The target is an acyl-CoA thioesterase from Actinomyces, a member of a class of enzymes that hydrolyse acyl-CoA thioesters. The site is an exposed β-strand with nearby loops and part of a helix.

Target sequence: MSNSIAEETRAAKTGDPDPVEVALRWSDVDQYGHINNCAIMRLLEEARLRWLHRSGYFKDIAAVVASHQVTYLRPLYYSEEPALVTVAPILVRRGSFDLRHVIRDAGESEVARATTRLVLIDLETQRPQSLPDGLSSFLGSRI

Starting binder, a 71-residue minibinder: SDIWDFFNGKELPAITVNQEGDKYTVKLEFKDGSSVTFYLDADKKVYKIKNDADLSEDEVEELFKEALPYI

Backbone model:
Amino acid sequence: MSNSIAEETRAAKTGDPDPVEVALRWSDVDQYGHINNCAIMRLLEEARLRWLHRSGYFKDIAAVVASHQVTYLRPLYYSEEPALVTVAPILVRRGSFDLRHVIRDAGESEVARATTRLVLIDLETQRPQSLPDGLSSFLGSRI
Amino acid sequence: SDIWDFFNGKELPAITVNQEGDKYTVKLEFKDGSSVTFYLDADKKVYKIKNDADLSEDEVEELFKEALPYI
């Protein structure tokens, strides 16, 4: 009984399994009372990095953003509850991949979505490099 | 004013910012399906405007000012 209710509540809260929770800050609030858009970019970056690192396939990997598309749908207001960010791969290439993000507030309203293309960089040469097989397979399995 | 309110009687836009290298586009899409797109160079100066929203030049200029925080 208690397990079933708790599972239903968690699923209803996010609508997606396994979101990344990212804390909001009072210092991110702009003069309009909203979490500013630079902070939205920080939430996206924090979420995708935590999602990648918890996979176990992103250790010692450097990546740069080659392109970024953000659609803002409604303002995000400060809350003591974290923003909920789902991250999912949508395309995997030899040396790059695209991640989709959806940001929801604590009430599960969609406030923004983004697609970010990441290109792997060899830290020593600072040139593009191919995805390691483990990372490529992990990303492909989650499309 | 706050862009999330109405703009000239049109409902709150969806704002899409696309960055690819040093080039940006900012598309404001209204609920009725109309839109205005601003194309910006590496210095964030507008070099092209696509106005599919039946807005006057003055209204487009005001819309750009409201979009500045997203650029």

The target's strand runs from A66 to Y72, with Y32, H34, L73, R74 and P75 in loops and N37 in a helix. The binder's first strand pairs with it, flanked by the binder's N-terminal loop and helix. Every structure and outcome here is a prediction, and none rests on a binding measurement.

Below, target residues are marked as such, and all others belong to the binder. Each variant is compared with its parent, the best design so far, and its mutations are dropped unless it becomes the new parent.

Problem: What does W4Y+I15M do in the N-terminal loop and first strand?

Solution: It is predicted to diminish binding. W4 lies against target Y72, L73, R74 and P75, whereas the smaller tyrosine reaches only the last two. M15 keeps isoleucine's backbone hydrogen bond and side-chain contact with target Y72. Neither mutation can be blamed individually.

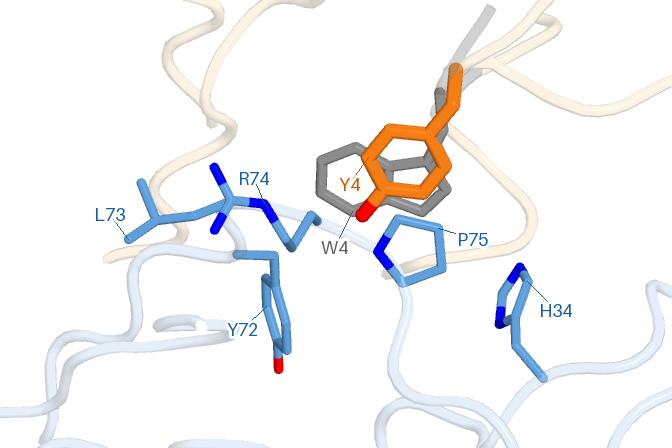
W4Y beside target H34 and Y72 to P75, with the old side chain gray, the new one orange and the target blue. Each close-up shows one of several predicted models, with close polar atoms joined by dashes; only those that persist from model to model count as bonds in the text.

Problem: How does L12F+Q19H fare?

Solution: It scores level with the parent. On the strand, H19 keeps the backbone bond to target H68 and adds side-chain contact. In the loop, F12 loses leucine's faint touch on target L73.

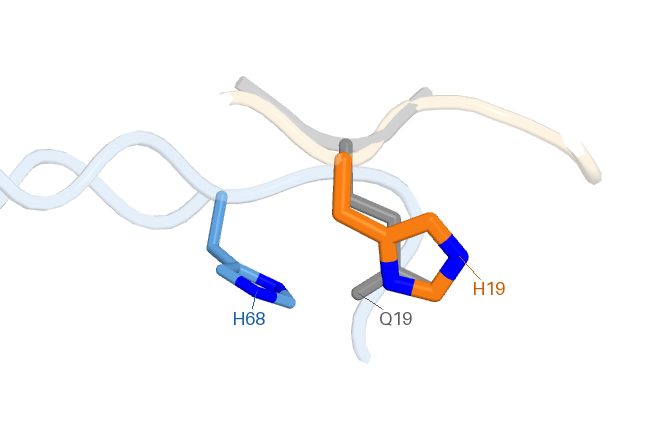
Q19H with target H68.

Problem: What happens with W4Y+P13A?

Solution: This variant scores above the parent and replaces it. Y4 retains only target P75, D2 loses its hydrogen bond to target H34, and A13 just brushes target Y72 and L73, so contacts do not explain the gain. Since W4Y also appeared in a losing variant, removing proline may be what helps, perhaps by relaxing the start of the strand.

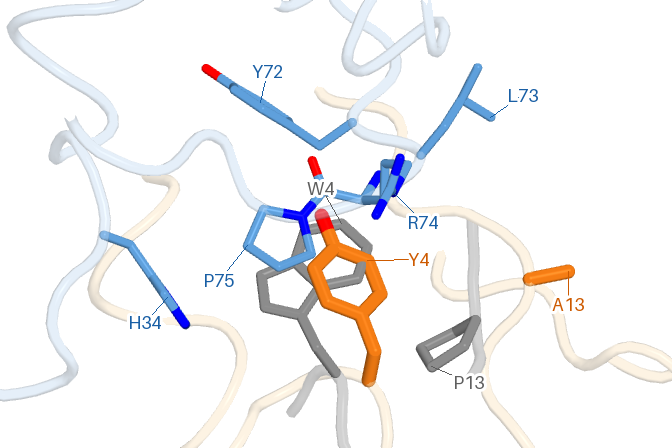
W4Y+P13A near target H34 and Y72 to P75.

Problem: What is the effect of T16L+G21N?

Solution: Predicted binding falls. On the strand, T16 contacts target Q69 and hydrogen-bonds to target T71, while leucine, lacking a hydroxyl, merely rests against the latter. In the following loop, N21 loses glycine's light touch on target A66. V17 gains contact with target Y72, but the lost hydrogen bond may matter more.

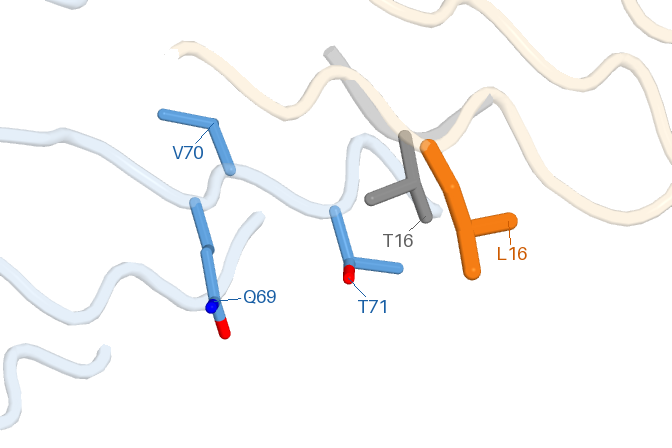
T16L opposite target Q69, V70 and T71.

Problem: How does S1T+D2E+A14G compare?

Solution: Predicted binding is essentially unchanged. At the N-terminus, E2 reaches target Y32 and hydrogen-bonds to target H34, but nears the like charge of target D30, so the effects may cancel. T1 and the strand's G14 only graze the target.

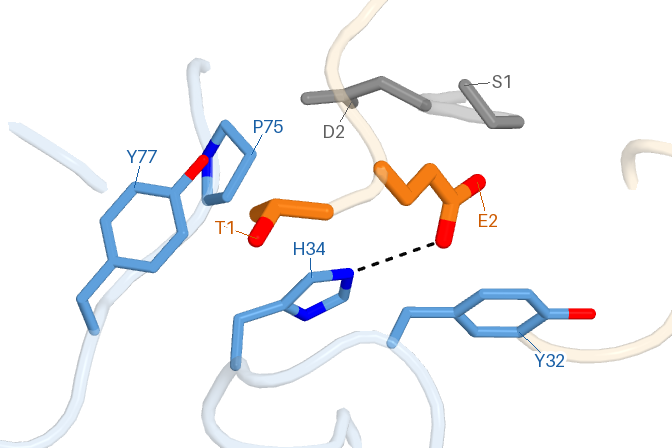
D2E and S1T near target Y32, H34, P75 and Y77.

Problem: What does T16D+V17P do in mid-strand?

Solution: It scores far below the parent, and the model cannot place the binder reliably. Proline lacks the amide hydrogen used in strand pairing, so it probably disrupts the backbone bonding between V17 and target V70. Aspartate, a poor strand former, may add to the damage by replacing the threonine bonded to target T71.

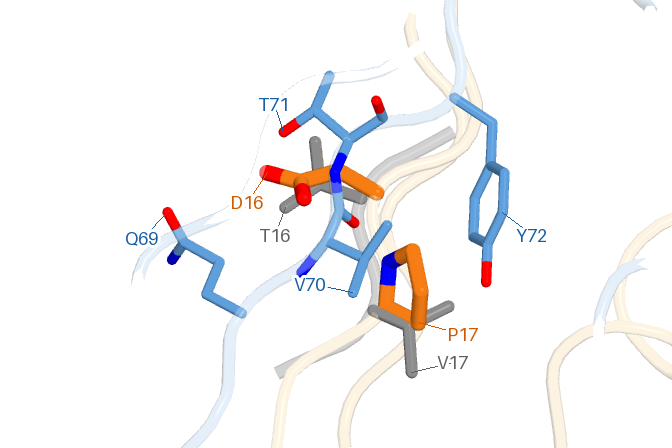
T16D+V17P laid onto the parent's pose, beside target Q69 to Y72.

Problem: What follows from A13Q+E20Y+P69L?

Solution: The variant ties with the parent. At the strand's ends, Q13 skims target L73 and Y20 meets target S67 as glutamate did. New hydrogen bonds, from the helical backbone of L69 to target N37 and from N18 to target Q69, bring no net gain.

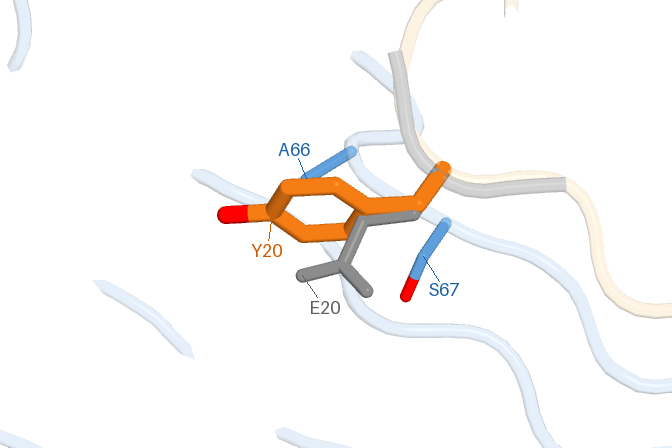
E20Y with target A66 and S67.

Problem: How does D2S+I15M fare?

Solution: It is predicted to boost binding and becomes the parent. D2 only grazed target P75, but S2 settles against target Y32, to which S1 now makes a backbone hydrogen bond. M15 keeps its backbone bond to target Y72 and adds side-chain contact that isoleucine lacked in this parent. Both the small, uncharged serine and the flexible methionine may contribute.

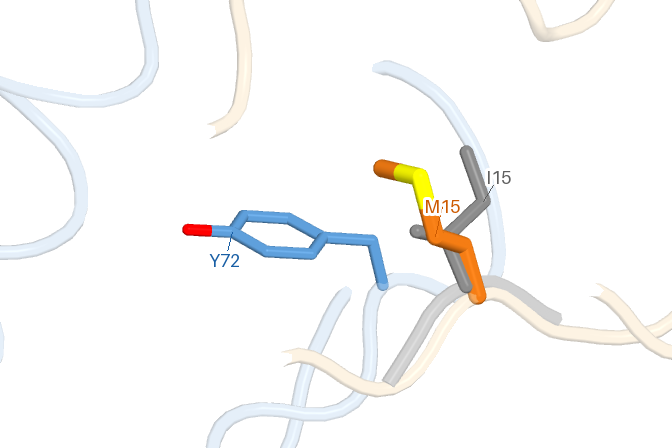
I15M with target Y72.

Problem: What does M15L+V17I do on the strand?

Solution: Little changes in the prediction. L15 still lies against target Y72, I17 loses valine's contact with that ring, and the backbone bonds to target Y72 and V70 persist. Similar hydrophobic residues appear tolerated.

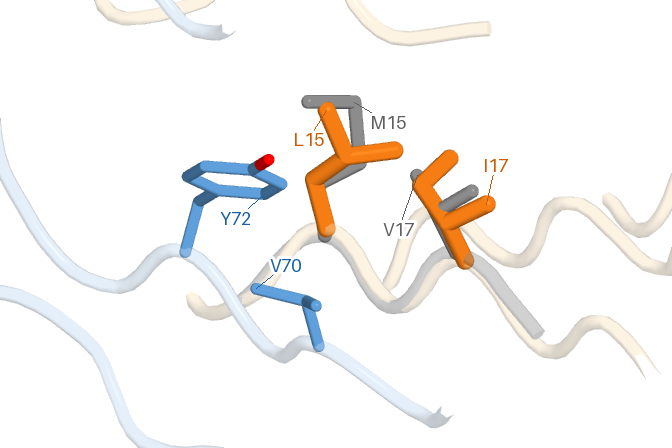
V17I and M15L facing target V70 and Y72.

Problem: And A13L+M15R, on the same strand?

Solution: This pair is predicted to diminish binding sharply. R15 keeps the backbone bond to target Y72 but loses the side-chain contact, and S1 and S2 let go of target Y32. L13 remains peripheral, so the likelier cause is a charge where a hydrophobic side chain met the ring.

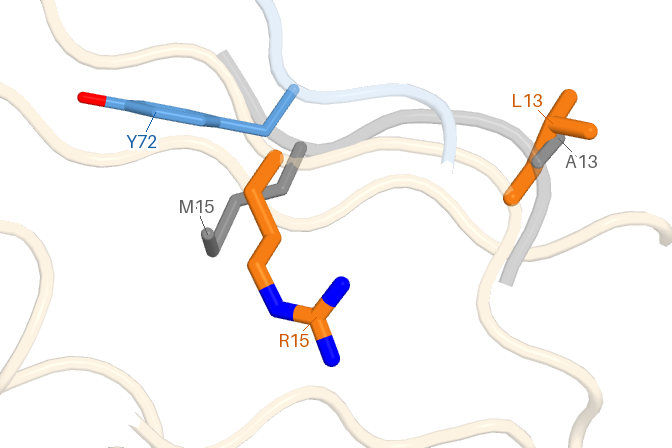
M15R and A13L near target Y72.

Problem: How does V17I+E66W+P69L compare?

Solution: It falls far below the parent. I17 keeps valine's contacts. In the helix, W66 loses glutamate's slight touch on target Y32, while L69 moves against that ring. The S1 bond to target Y32 and the N18 contact with target Q69 disappear. The other two mutations appeared in neutral variants, making bulky tryptophan the main suspect, though the combination could be responsible.

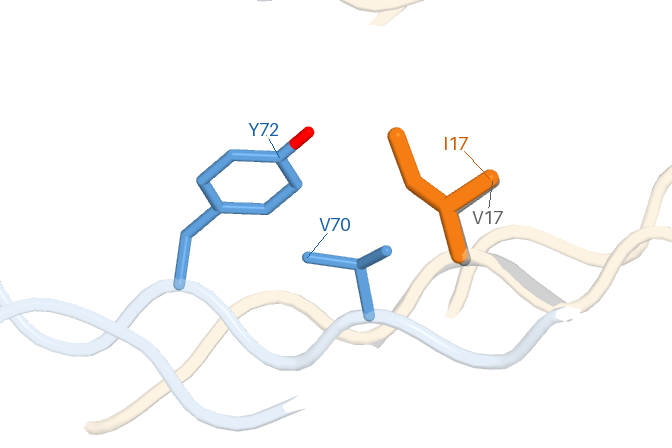
V17I with target V70 and Y72.

Problem: What happens with E66L+I71V, in the helix and at the C-terminus?

Solution: The pair scores above the parent and takes its place. Faint contacts, of E66 with target Y32 and I71 with target N37, vanish without replacement. Any benefit may be indirect, for example through the binder's own fold.

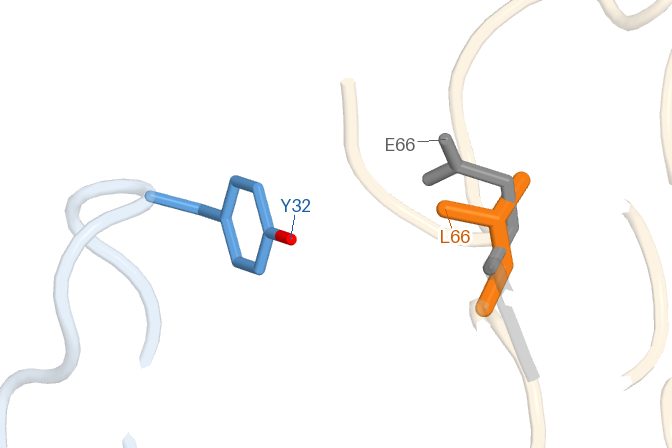
E66L near target Y32.

Problem: What is the effect of Y4F+N18I?

Solution: It is predicted to diminish binding. F4 meets target Y72, R74 and P75 as tyrosine does in this parent, I18 still meets target Q69, and Y70 gains a backbone bond to target N37. These contacts leave the decline unexplained.

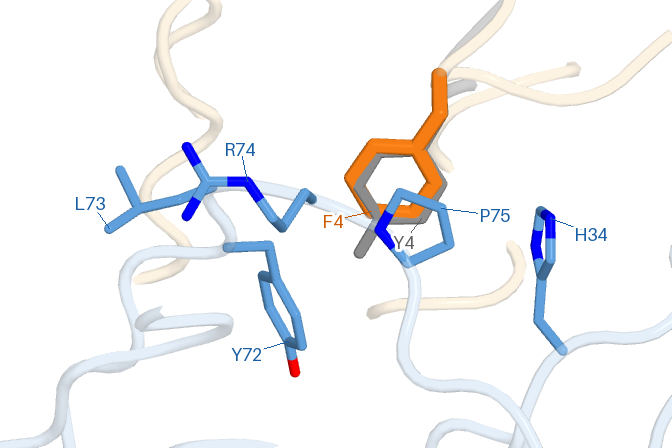
Y4F beside target H34 and Y72 to P75.

Problem: What does E20L+G21V do where the strand turns?

Solution: Predicted binding drops steeply. L20 loosens the contact with target S67, and V21 loses the backbone bond that glycine makes to target A66 in this parent. Both replacements of G21 occur in losing variants, suggesting that the turn needs glycine's backbone freedom.

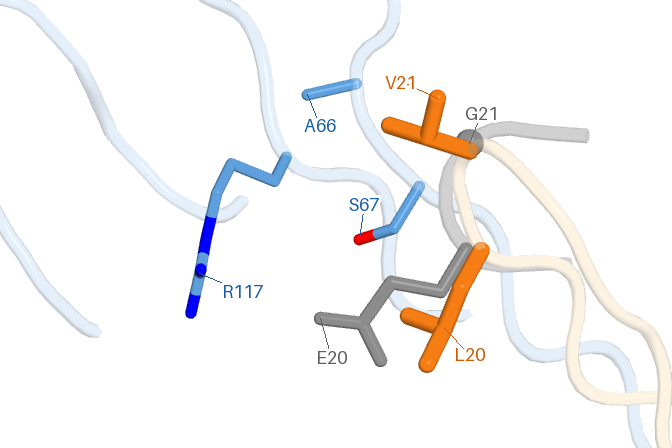
E20L+G21V near target A66, S67 and R117.

Problem: How does N18I+L28F+K65Q fare?

Solution: It is predicted to boost binding and becomes the parent. I18 keeps the contact with target Q69, and Y4 now also reaches target L73. F28 in the second strand and Q65 in the helix make no lasting target contact. Isoleucine suits strands and phenylalanine may fill the core, but credit cannot be divided.

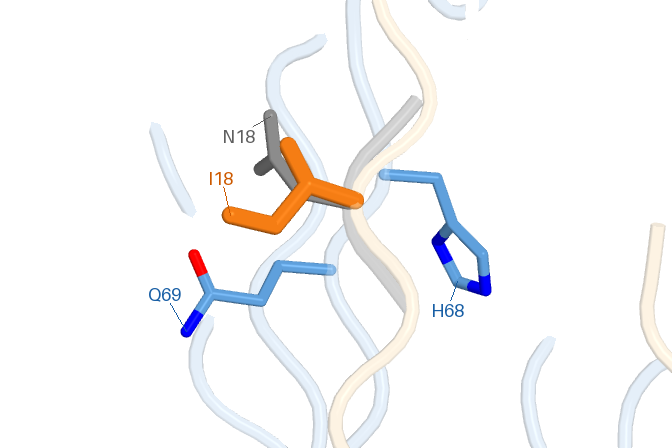
N18I with target H68 and Q69.

Problem: What follows from Y4W+Y70S?

Solution: The variant scores below the parent. W4 covers the same four target residues as tyrosine. In the helix, Y70 lies against target N37 and Y72, whereas serine only hydrogen-bonds to the former, and V17 also loses contact with target Y72. Thinner cover around that ring is a plausible cause.

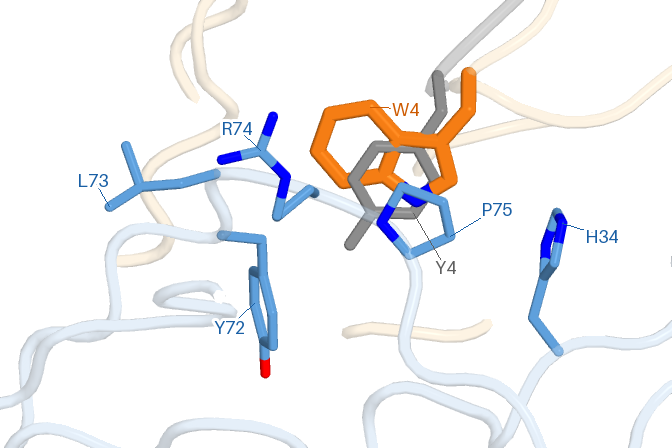
Y4W beside target H34 and Y72 to P75.

Problem: How does L12I+P69Y compare?

Solution: Predicted binding weakens. Y69 turns proline's faint contact with target N37 into a backbone bond. Around target Y72, I12 loses leucine's light touch, V17 loses contact and I3 moves in. No single cause stands out.

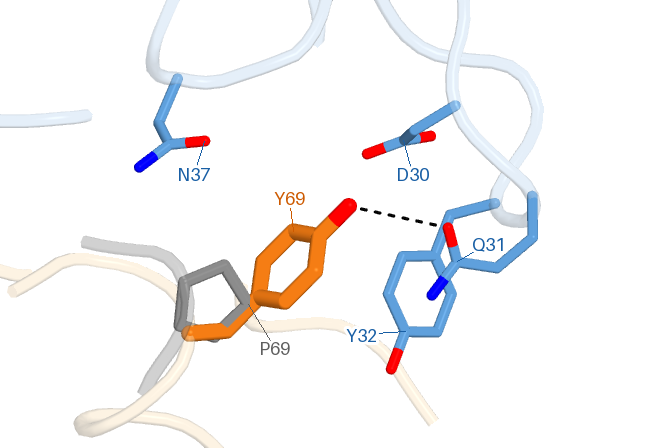
P69Y near target D30, Q31, Y32 and N37.

Problem: What does S2D+Y4F+A42P do in the loops?

Solution: It scores below the parent. D2 keeps target Y32 and adds a hydrogen bond to target H34. F4 shifts toward that histidine, giving up target Y72 and L73, and V17 also leaves target Y72. P42 lies off the interface. Both Y4F variants lose, which hints that tyrosine is preferred.

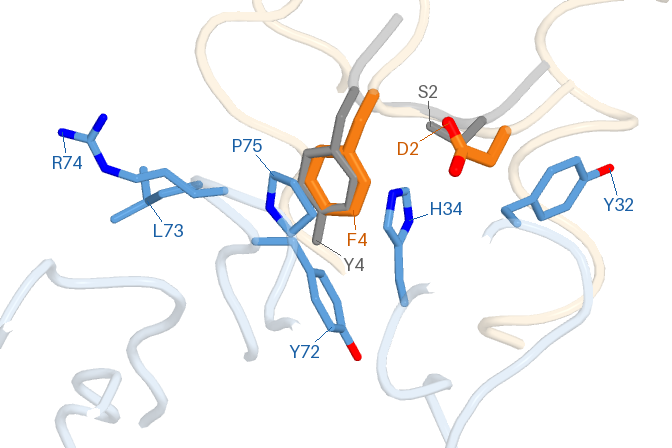
Y4F and S2D near target Y32, H34 and Y72 to P75.

Problem: What happens with S1L+Q19Y?

Solution: The result matches the parent. Backbone bonds from position 1 to target Y32 and position 19 to target H68 survive, as neither requires a particular side chain. Like histidine earlier, Y19 adds contact with target H68 without evident benefit.

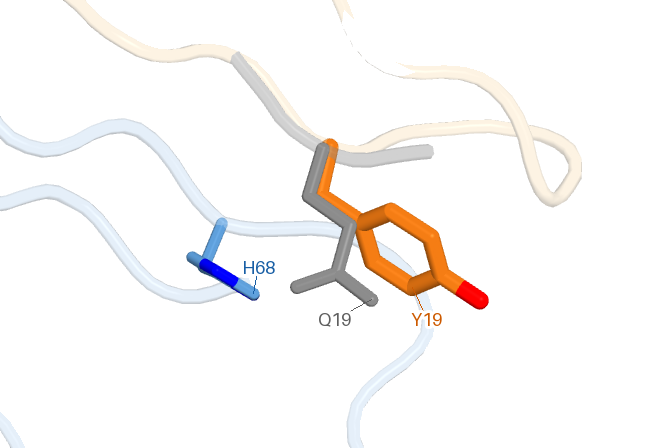
Q19Y with target H68.

The best design carries D2S+W4Y+P13A+I15M+N18I+L28F+K65Q+E66L+I71V. It scores far above the start, and its interface is predicted with confidence.

Final binder: SSIYDFFNGKELAAMTVIQEGDKYTVKFEFKDGSSVTFYLDADKKVYKIKNDADLSEDEVEELFQLALPYV

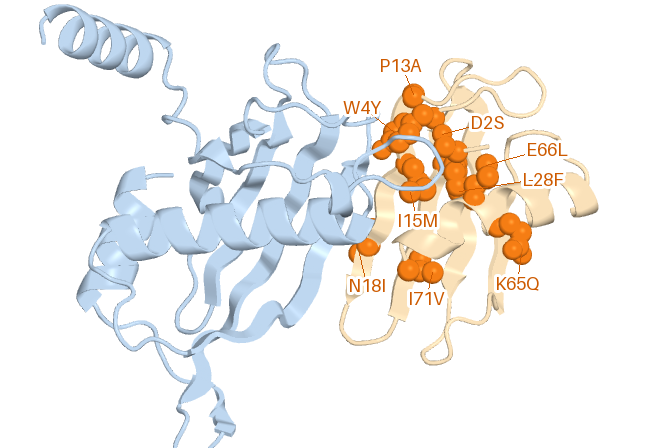
The final complex, with the target pale blue, the binder pale orange and side chains that differ from the start as orange spheres.

For this target, the predictions favor an unbroken strand whose positions 15, 17 and 19 pair with the backbone of target Y72, V70 and H68. They favor methionine or leucine at 15, valine or isoleucine at 17, threonine at 16 to hydrogen-bond with target T71, and glycine at the turn at 21. Isoleucine at 18 fits against target Q69, while position 19 accepts varied side chains.

Target Y72 is the hub, surrounded by M15, V17, Y70 and Y4, the last also covering target L73 to P75. A small, uncharged residue at 2 suits target Y32. The changes to avoid, though each was tested only in combination, are proline in mid-strand, arginine at 15, replacing T16 or G21, tryptophan at 66 and shrinking Y70. Extra contacts alone do not reliably improve predicted binding, and residues away from the interface also deserve attention.